# Mutating a nanobody against a TetR-family regulator

A lone histidine, near the end of a helix and flanked by an arginine and an aspartate, was the most distinctive residue at the site examined here. The target was a TetR-family regulatory protein from Actinomycetes, and the binder was a nanobody of 125 residues. All structures and binding outcomes were computed, and only experiments could confirm them.

Target sequence: MLLVTATNDLRERRRLATQGEIEAVALELFAERGSERTTVEDIAAAAGVSQRTFFRYFPTKEDAALGVNRSFQEAFTAELARGRNVFEAVEATLAGLRTRDGAVERLLRVRCLLARDDNLNRAAIAFDTQACHSNQKLMGGTLRARVVMETVSVALRASLDDWALRRHDGEDADLLEIFREACRYTNLTETP

Starting nanobody: QVQLVESGGGSVQAGGSLRLSCVASGDLASVMILGWFRQAPGKEREGVAALSLFRRKTYYADSVKGRFTVSLDNAKNTVYLQMNSLKPEDTALYYCAARSIGVKKSSDLSGFDYWGQGTQVTVSA

Structure prediction before any mutation:
């Protein structure tokens, strides 16, 4: 097991780098042409990979636009595993975005793209819905877990929408602070 | 970089209609507001209409409300200006314009940083 830890780390880093290149190329092409006019062939060629390699990373071309959603879900579940409650896990995940170069800007860029592209928006909604259901199961699948997760999801979605509108208007808006405000409007519990 | 190319201008008699088109290309994810401006001879350029993708709202100058309609075909990245009940005072060079996300604005028809070359509309009495 530990005998191959260094080799697994290198293989994983190479996998993530390739995935990231494909995602970046896909977002560029979707921004230029829209998802309807962009093929897997186009993305694969621009990324320097085969179509077969593309499909090893992504079931569909639309999934290549959802890197931000996947990264958010991965960070969120890691924070839950550390013992944080759901609200704290979202806060920690949002705080992490603020410290990563370009992460907030990439999030805004993806939100803008989804506003223009119905196919990508539908794929994002489907991903977020499945993520919410998976998180409920991770929390034990109880009624409480269902209600808490749905409430936090609503607060987060509203915060993202409000934030994107403010940024659209040229305001220097802080997503984490907007999320904290949105949570104060919930009636579940006092939040962190 | 965003490029904007207008078409559909021409000559029409008062009371007539024209439809202008503007095809947008380039990094469109950075552009959330598309609009139409016009400049008549000897006058300053003025805002006519704009469409915000996030707000899903349209904005019109008072002089054109009820006569002009702005719309977007997302699949073609084309914004349209339908101009009905045209008057001689609508005669102008019409520009398509776009505002980048994050550009501070002073009004719904300000802050545009990408411009087309314009298409002439002439309305005869």

Both chains were numbered sequentially, without an antibody numbering scheme. Every mutation was in the nanobody, which at the outset could not be placed reliably on the target.

## S52I

The predicted effect of S52I was that binding became weaker. A small hydroxyl-bearing side chain in CDR2 became a branched hydrocarbon. Neither version had a dependable binding mode, so no contact could explain the decline, and the mutation was dropped.

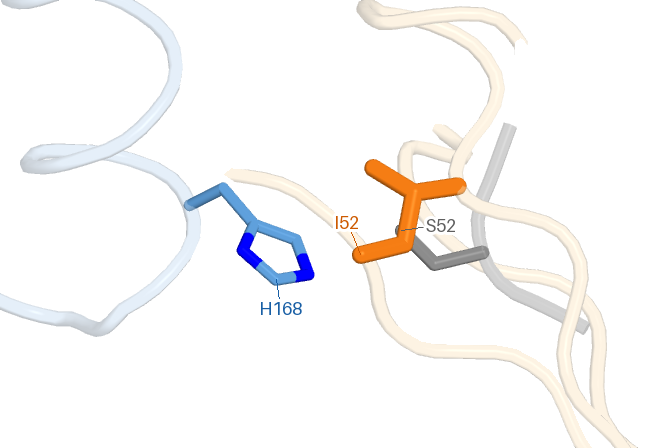
S52I near target H168, with the old side chain in gray, the new one in orange and target residues in blue. In every panel, a dashed line is a polar contact in that particular model; a bond that most other predictions lack is treated as absent in the text.

## V103L

The predicted effect of V103L on affinity was detrimental. Lengthening this hydrophobic CDR3 side chain left the nanobody's placement unresolved, and the cause of the loss unknown. The starting sequence was retained.

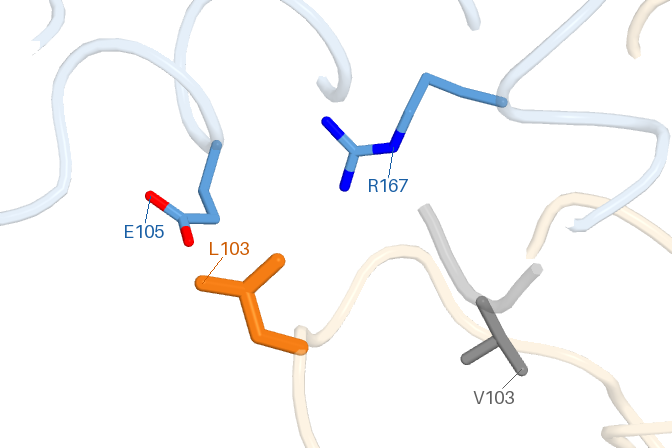
V103L with target E105 and R167, the old binder laid onto the new pose.

## K105L

K105L yielded a binder expected to grip the target less firmly than the starting design. It removed a positive charge from CDR3, but again there was no trustworthy interface to interpret. Lysine stayed.

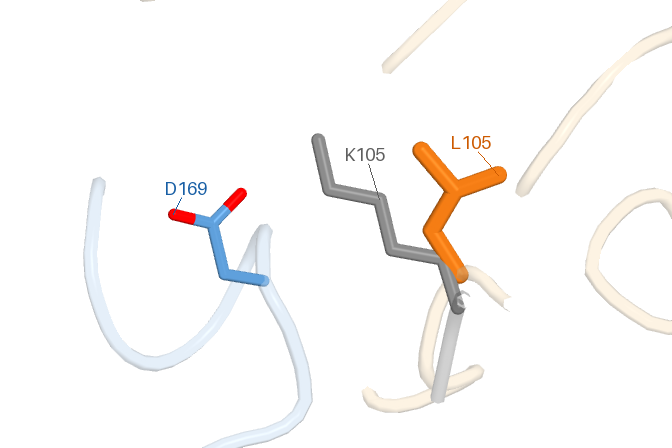
K105L beside target D169.

## G102Y

In the G102Y candidate, predicted recognition of the target was greatly improved over the starting design. A well-defined complex appeared, in which the new CDR3 tyrosine rested against target E105 and hydrogen-bonded to target R109. Glycine has no side chain to offer and leaves a loop flexible, so tyrosine may have both supplied a contact surface and restrained CDR3. This became the best design so far.

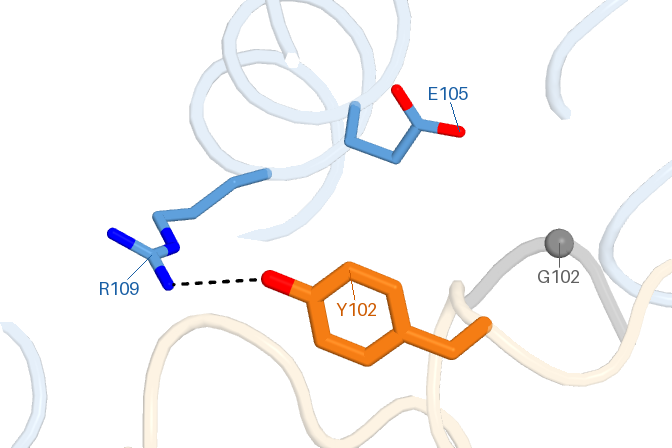
G102Y with target E105 and R109, the old binder laid onto the new pose.

## A29W+R99F+S106Q

A29W+R99F+S106Q was predicted to make binding far weaker. Beforehand, A29 in CDR1 had lain against target R109. In CDR3, R99 had hydrogen-bonded to the backbone of target H168, and S106 had formed a main-chain hydrogen bond with target G170.

Afterwards, the complex could no longer be modelled reliably. Tryptophan may have crowded a space suited to alanine, and phenylalanine could not replace arginine as a side-chain hydrogen-bond donor, but the individual effects were inseparable. All three mutations were discarded.

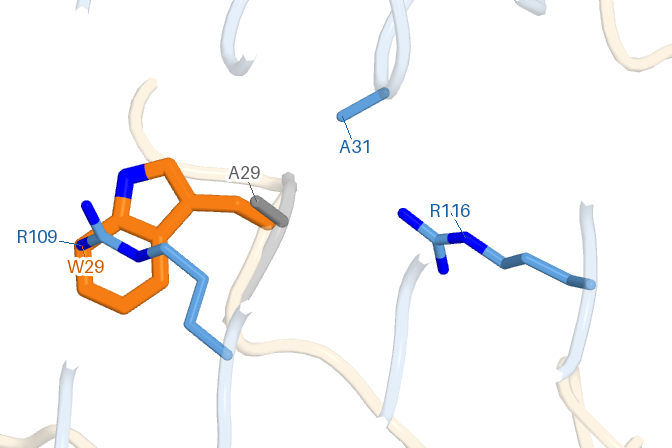
A29W with target A31, R109 and R116, the variant laid onto the earlier design's pose.

## I33D

The computed effect of I33D on affinity was strongly detrimental. Isoleucine in CDR1 had leaned on target H168, and aspartate kept that contact while adding a hydrogen bond.

Elsewhere, however, nanobody A29 lost touch with target R109, Y102 lost its hydrogen bond to the same arginine, and K104 lost its main-chain hydrogen bond with target D172. The local gain apparently came at the expense of the wider fit, and the G102Y design remained the best so far.

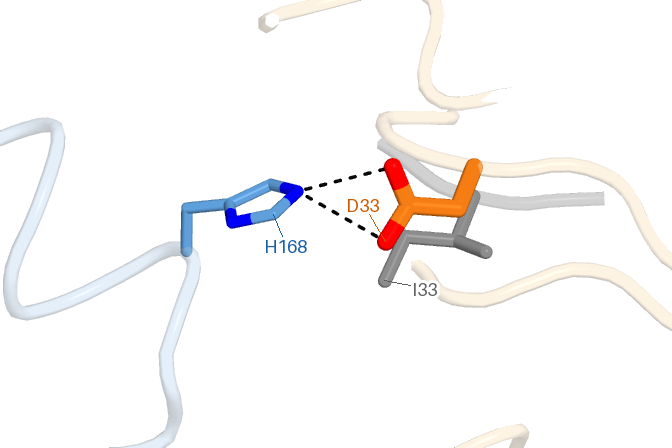
I33D against target H168.

## K105R

K105R yielded a binder predicted to grip the target about as firmly as the best design so far. The CDR3 lysine had rested on target D172, whereas arginine only grazed target G170. The charge was conserved, and the exact placement of this side chain seemed to matter little. The mutation was not adopted here.

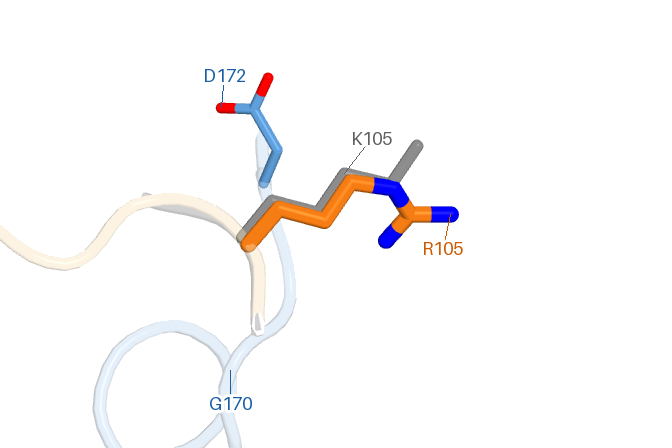
K105R near target G170 and D172.

## M32W+K57S+K105R

In the M32W+K57S+K105R candidate, modelled recognition of the target was better than in the best design so far. M32 in CDR1 had touched target C112 and H168. Tryptophan kept both and also reached L108, A164 and R167, its broad ring spanning residues from two helices. Position 57 in CDR2 made no lasting contact as either lysine or serine, while R105 now formed a salt bridge with target D172.

The gain came despite the loss of the A29 and Y102 interactions with target R109 and of a hydrogen bond from nanobody R55 to target H168. Wider coverage by tryptophan was a plausible cause, especially as K105R alone had been neutral, but M32W was never tested separately. All three mutations were carried forward.

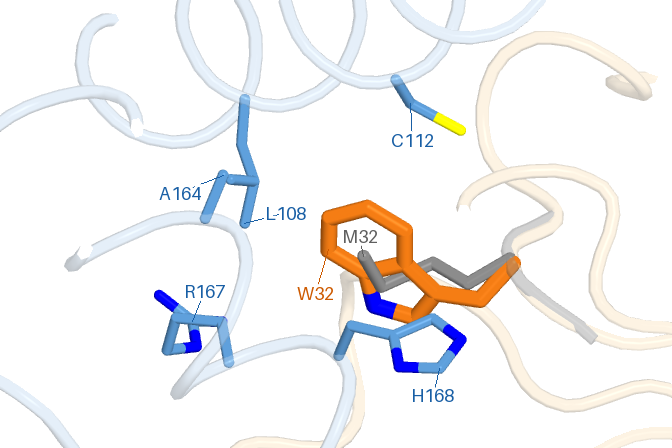
M32W among target L108, C112, A164, R167 and H168.

## F54L

F54L was predicted to result in weaker binding. The CDR2 phenylalanine had covered a largely nonpolar patch formed by target C112, A115, A164, L165 and H168. Leucine no longer reached C112 or A115, which suggested that it was too small to fill the space.

Nanobody W32 also parted from target A164, R56 slipped off target R116, and the main-chain bond between K104 and target D172 was lost. Phenylalanine was kept.

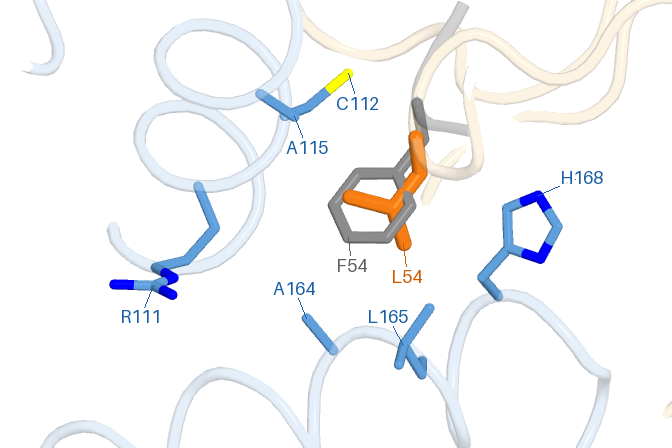
F54L among target R111, C112, A115, A164, L165 and H168.

## R56K

R56K was expected to have essentially no effect on affinity. The CDR2 arginine had hydrogen-bonded to the backbone of target A115, lain along R116 and formed a salt bridge with D118. Lysine preserved only the bond to A115. The other interactions therefore seemed to add little, perhaps because exposed charges are already well satisfied by water. With nothing gained, arginine stayed.

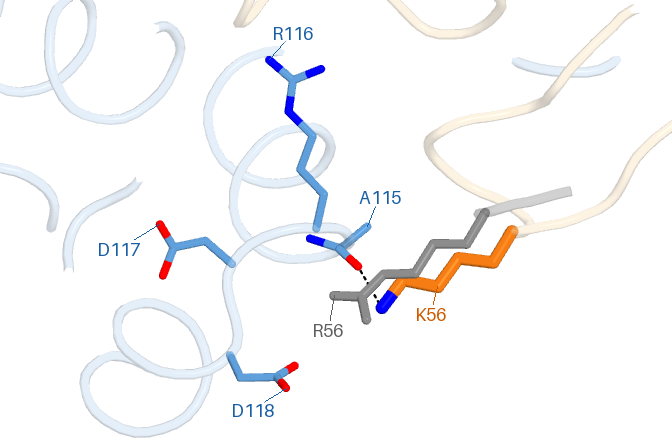
R56K with target A115, R116, D117 and D118.

## I33D

I33D, now made alongside M32W+K57S+K105R, yielded a binder predicted to grip the target more firmly than the best design so far. Aspartate again kept isoleucine's contact with target H168 and added a hydrogen bond. This time nanobody R55 and R99 also gained hydrogen bonds to the histidine and R99 settled against it, while only the contact between W32 and target A164 was lost.

The carboxylate may have helped organize these arginines around the imidazole ring. Moreover, the A29 and Y102 interactions with target R109, which I33D had disrupted earlier, were already absent. The value of aspartate thus appeared to depend on its surroundings, and here it was carried forward.

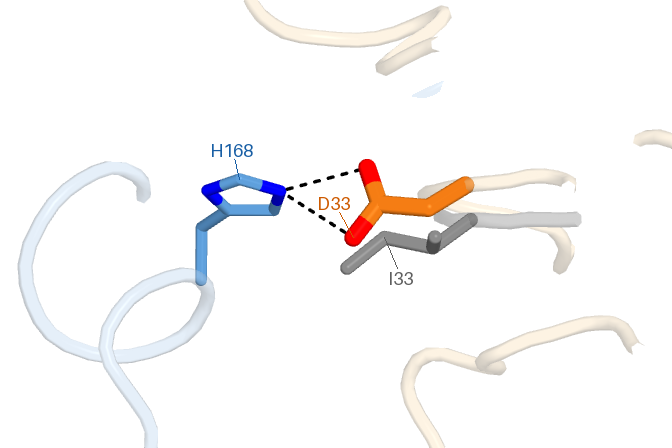
I33D beside target H168.

## R55H+Y102V+R105E

In the R55H+Y102V+R105E candidate, predicted recognition of the target was far poorer than in the best design so far. R55 in CDR2 had hydrogen-bonded to target H168 and the backbone of L165, rested against H168 and formed a salt bridge with D169. In CDR3, Y102 had touched target E105, and R105 had touched target D172.

No credible binding mode survived. Histidine lacked arginine's reach and dependable charge, valine removed the aromatic ring, and glutamate brought a negative charge to an acidic loop. Any of these could have contributed, and the set was rejected.

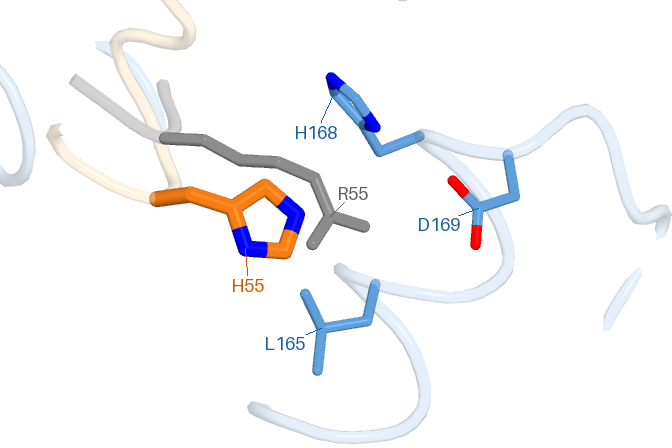
R55H with target L165, H168 and D169.

## F54L

With D33 in place, F54L was expected to weaken binding greatly. Leucine again held on to target A164, L165 and H168 but fell short of A115. Nanobody V31 lost its backbone hydrogen bond to target R116, framework N77 lost its packing against target E32, and R99 no longer lay against H168.

A new contact between R55 and target L165 and a hydrogen bond between Y102 and target E105 did not compensate. In both backgrounds, the larger ring seemed to help seat the surrounding loops, and phenylalanine was retained.

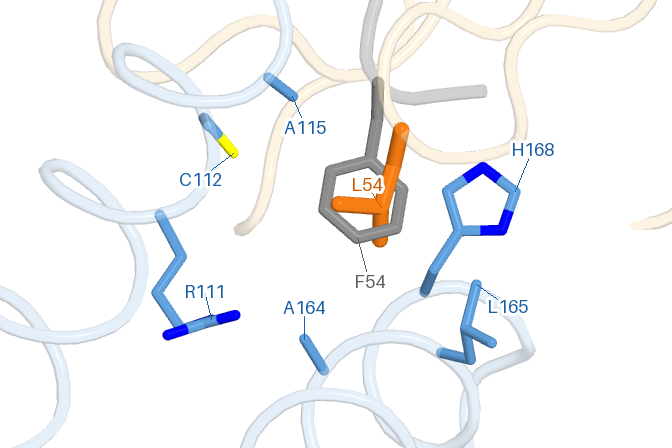
F54L with target R111, C112, A115, A164, L165 and H168.

## L28V

The modelled effect of L28V on affinity was severely detrimental. Like leucine, valine at this CDR1 position touched target A31 and E32, but the backbone hydrogen bonds from nanobody positions 28 and 31 to target R116 disappeared. N77 also lost its hydrogen bond to the backbone of target E32, and I101 left target C112, while framework A75 gained a contact with target R37.

The shorter side chain, branched close to the backbone, probably shifted CDR1 and the nanobody's seating with it. Leucine stayed.

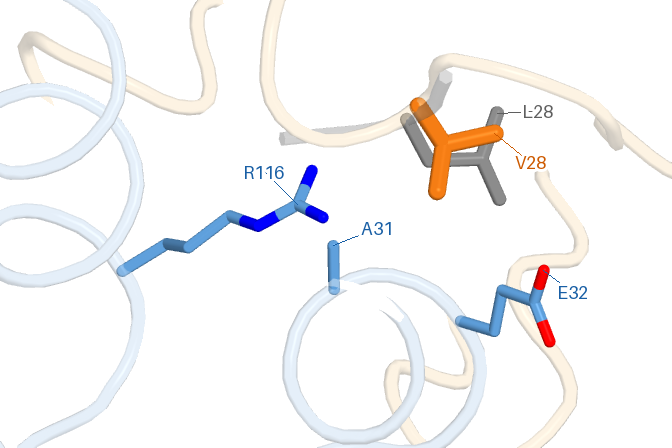
L28V with target A31, E32 and R116.

## Y102F

Y102F yielded a binder expected to grip the target less firmly than the best design so far. Both rings lay against target E105, but the neighbouring nanobody I101 lost its contact with target C112 and its backbone hydrogen bond to target R167. The tyrosine hydroxyl had no hydrogen bond to the target at this stage, so the contacts did not reveal why its removal disturbed the loop. The mutation was not kept.

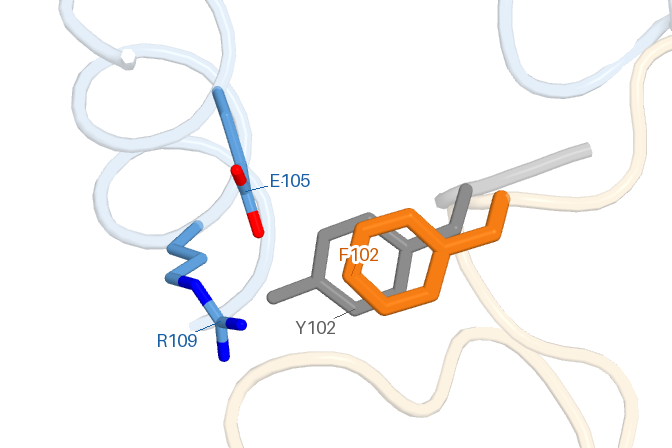
Y102F near target E105 and R109.

## The resulting design and the target's preferences

The best design overall was M32W+I33D+K57S+G102Y+K105R. It had a confidently modelled interface and was predicted to bind far better than the starting nanobody.

Final sequence: QVQLVESGGGSVQAGGSLRLSCVASGDLASVWDLGWFRQAPGKEREGVAALSLFRRSTYYADSVKGRFTVSLDNAKNTVYLQMNSLKPEDTALYYCAARSIYVKRSSDLSGFDYWGQGTQVTVSA

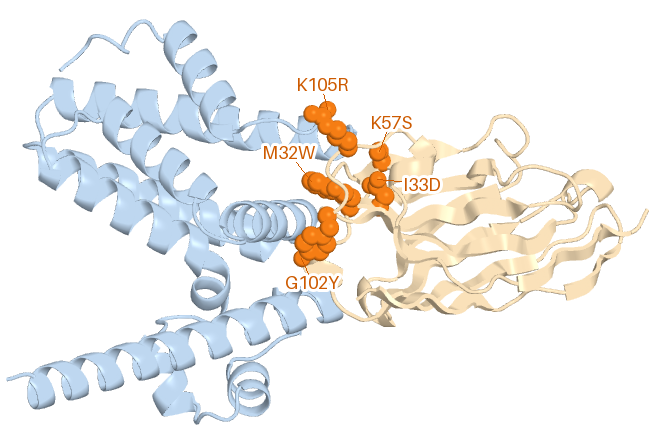
The whole final complex, with the target in pale blue, the nanobody in pale orange and side chains that differ from the start as orange spheres.

The predictions favored surrounding target H168 with both bulk and polarity. Nanobody W32 and F54 supplied large aromatic surfaces that extended over target L108, C112, A115, A164 and L165, while D33, S52, R55 and R99 hydrogen-bonded to the histidine. Aspartate at position 33 was favored only once M32W+K57S+K105R was present.

Around this centre, the models favored leucine at nanobody position 28, where CDR1 met target A31, E32 and R116, and tyrosine at 102, against target E105 and beside the hydrophobic I101. At positions 56 and 105, lysine and arginine served about equally well near the target's aspartates.

The predictions argued against smaller side chains at 28 and 54 and against removing the hydroxyl at 102. Replacing R55 or R99, or placing an acid at 105, also looked risky, although these changes were tested only in combinations. Above all, the predictions disfavored gaining a local bond at the cost of the fit across the neighbouring loops.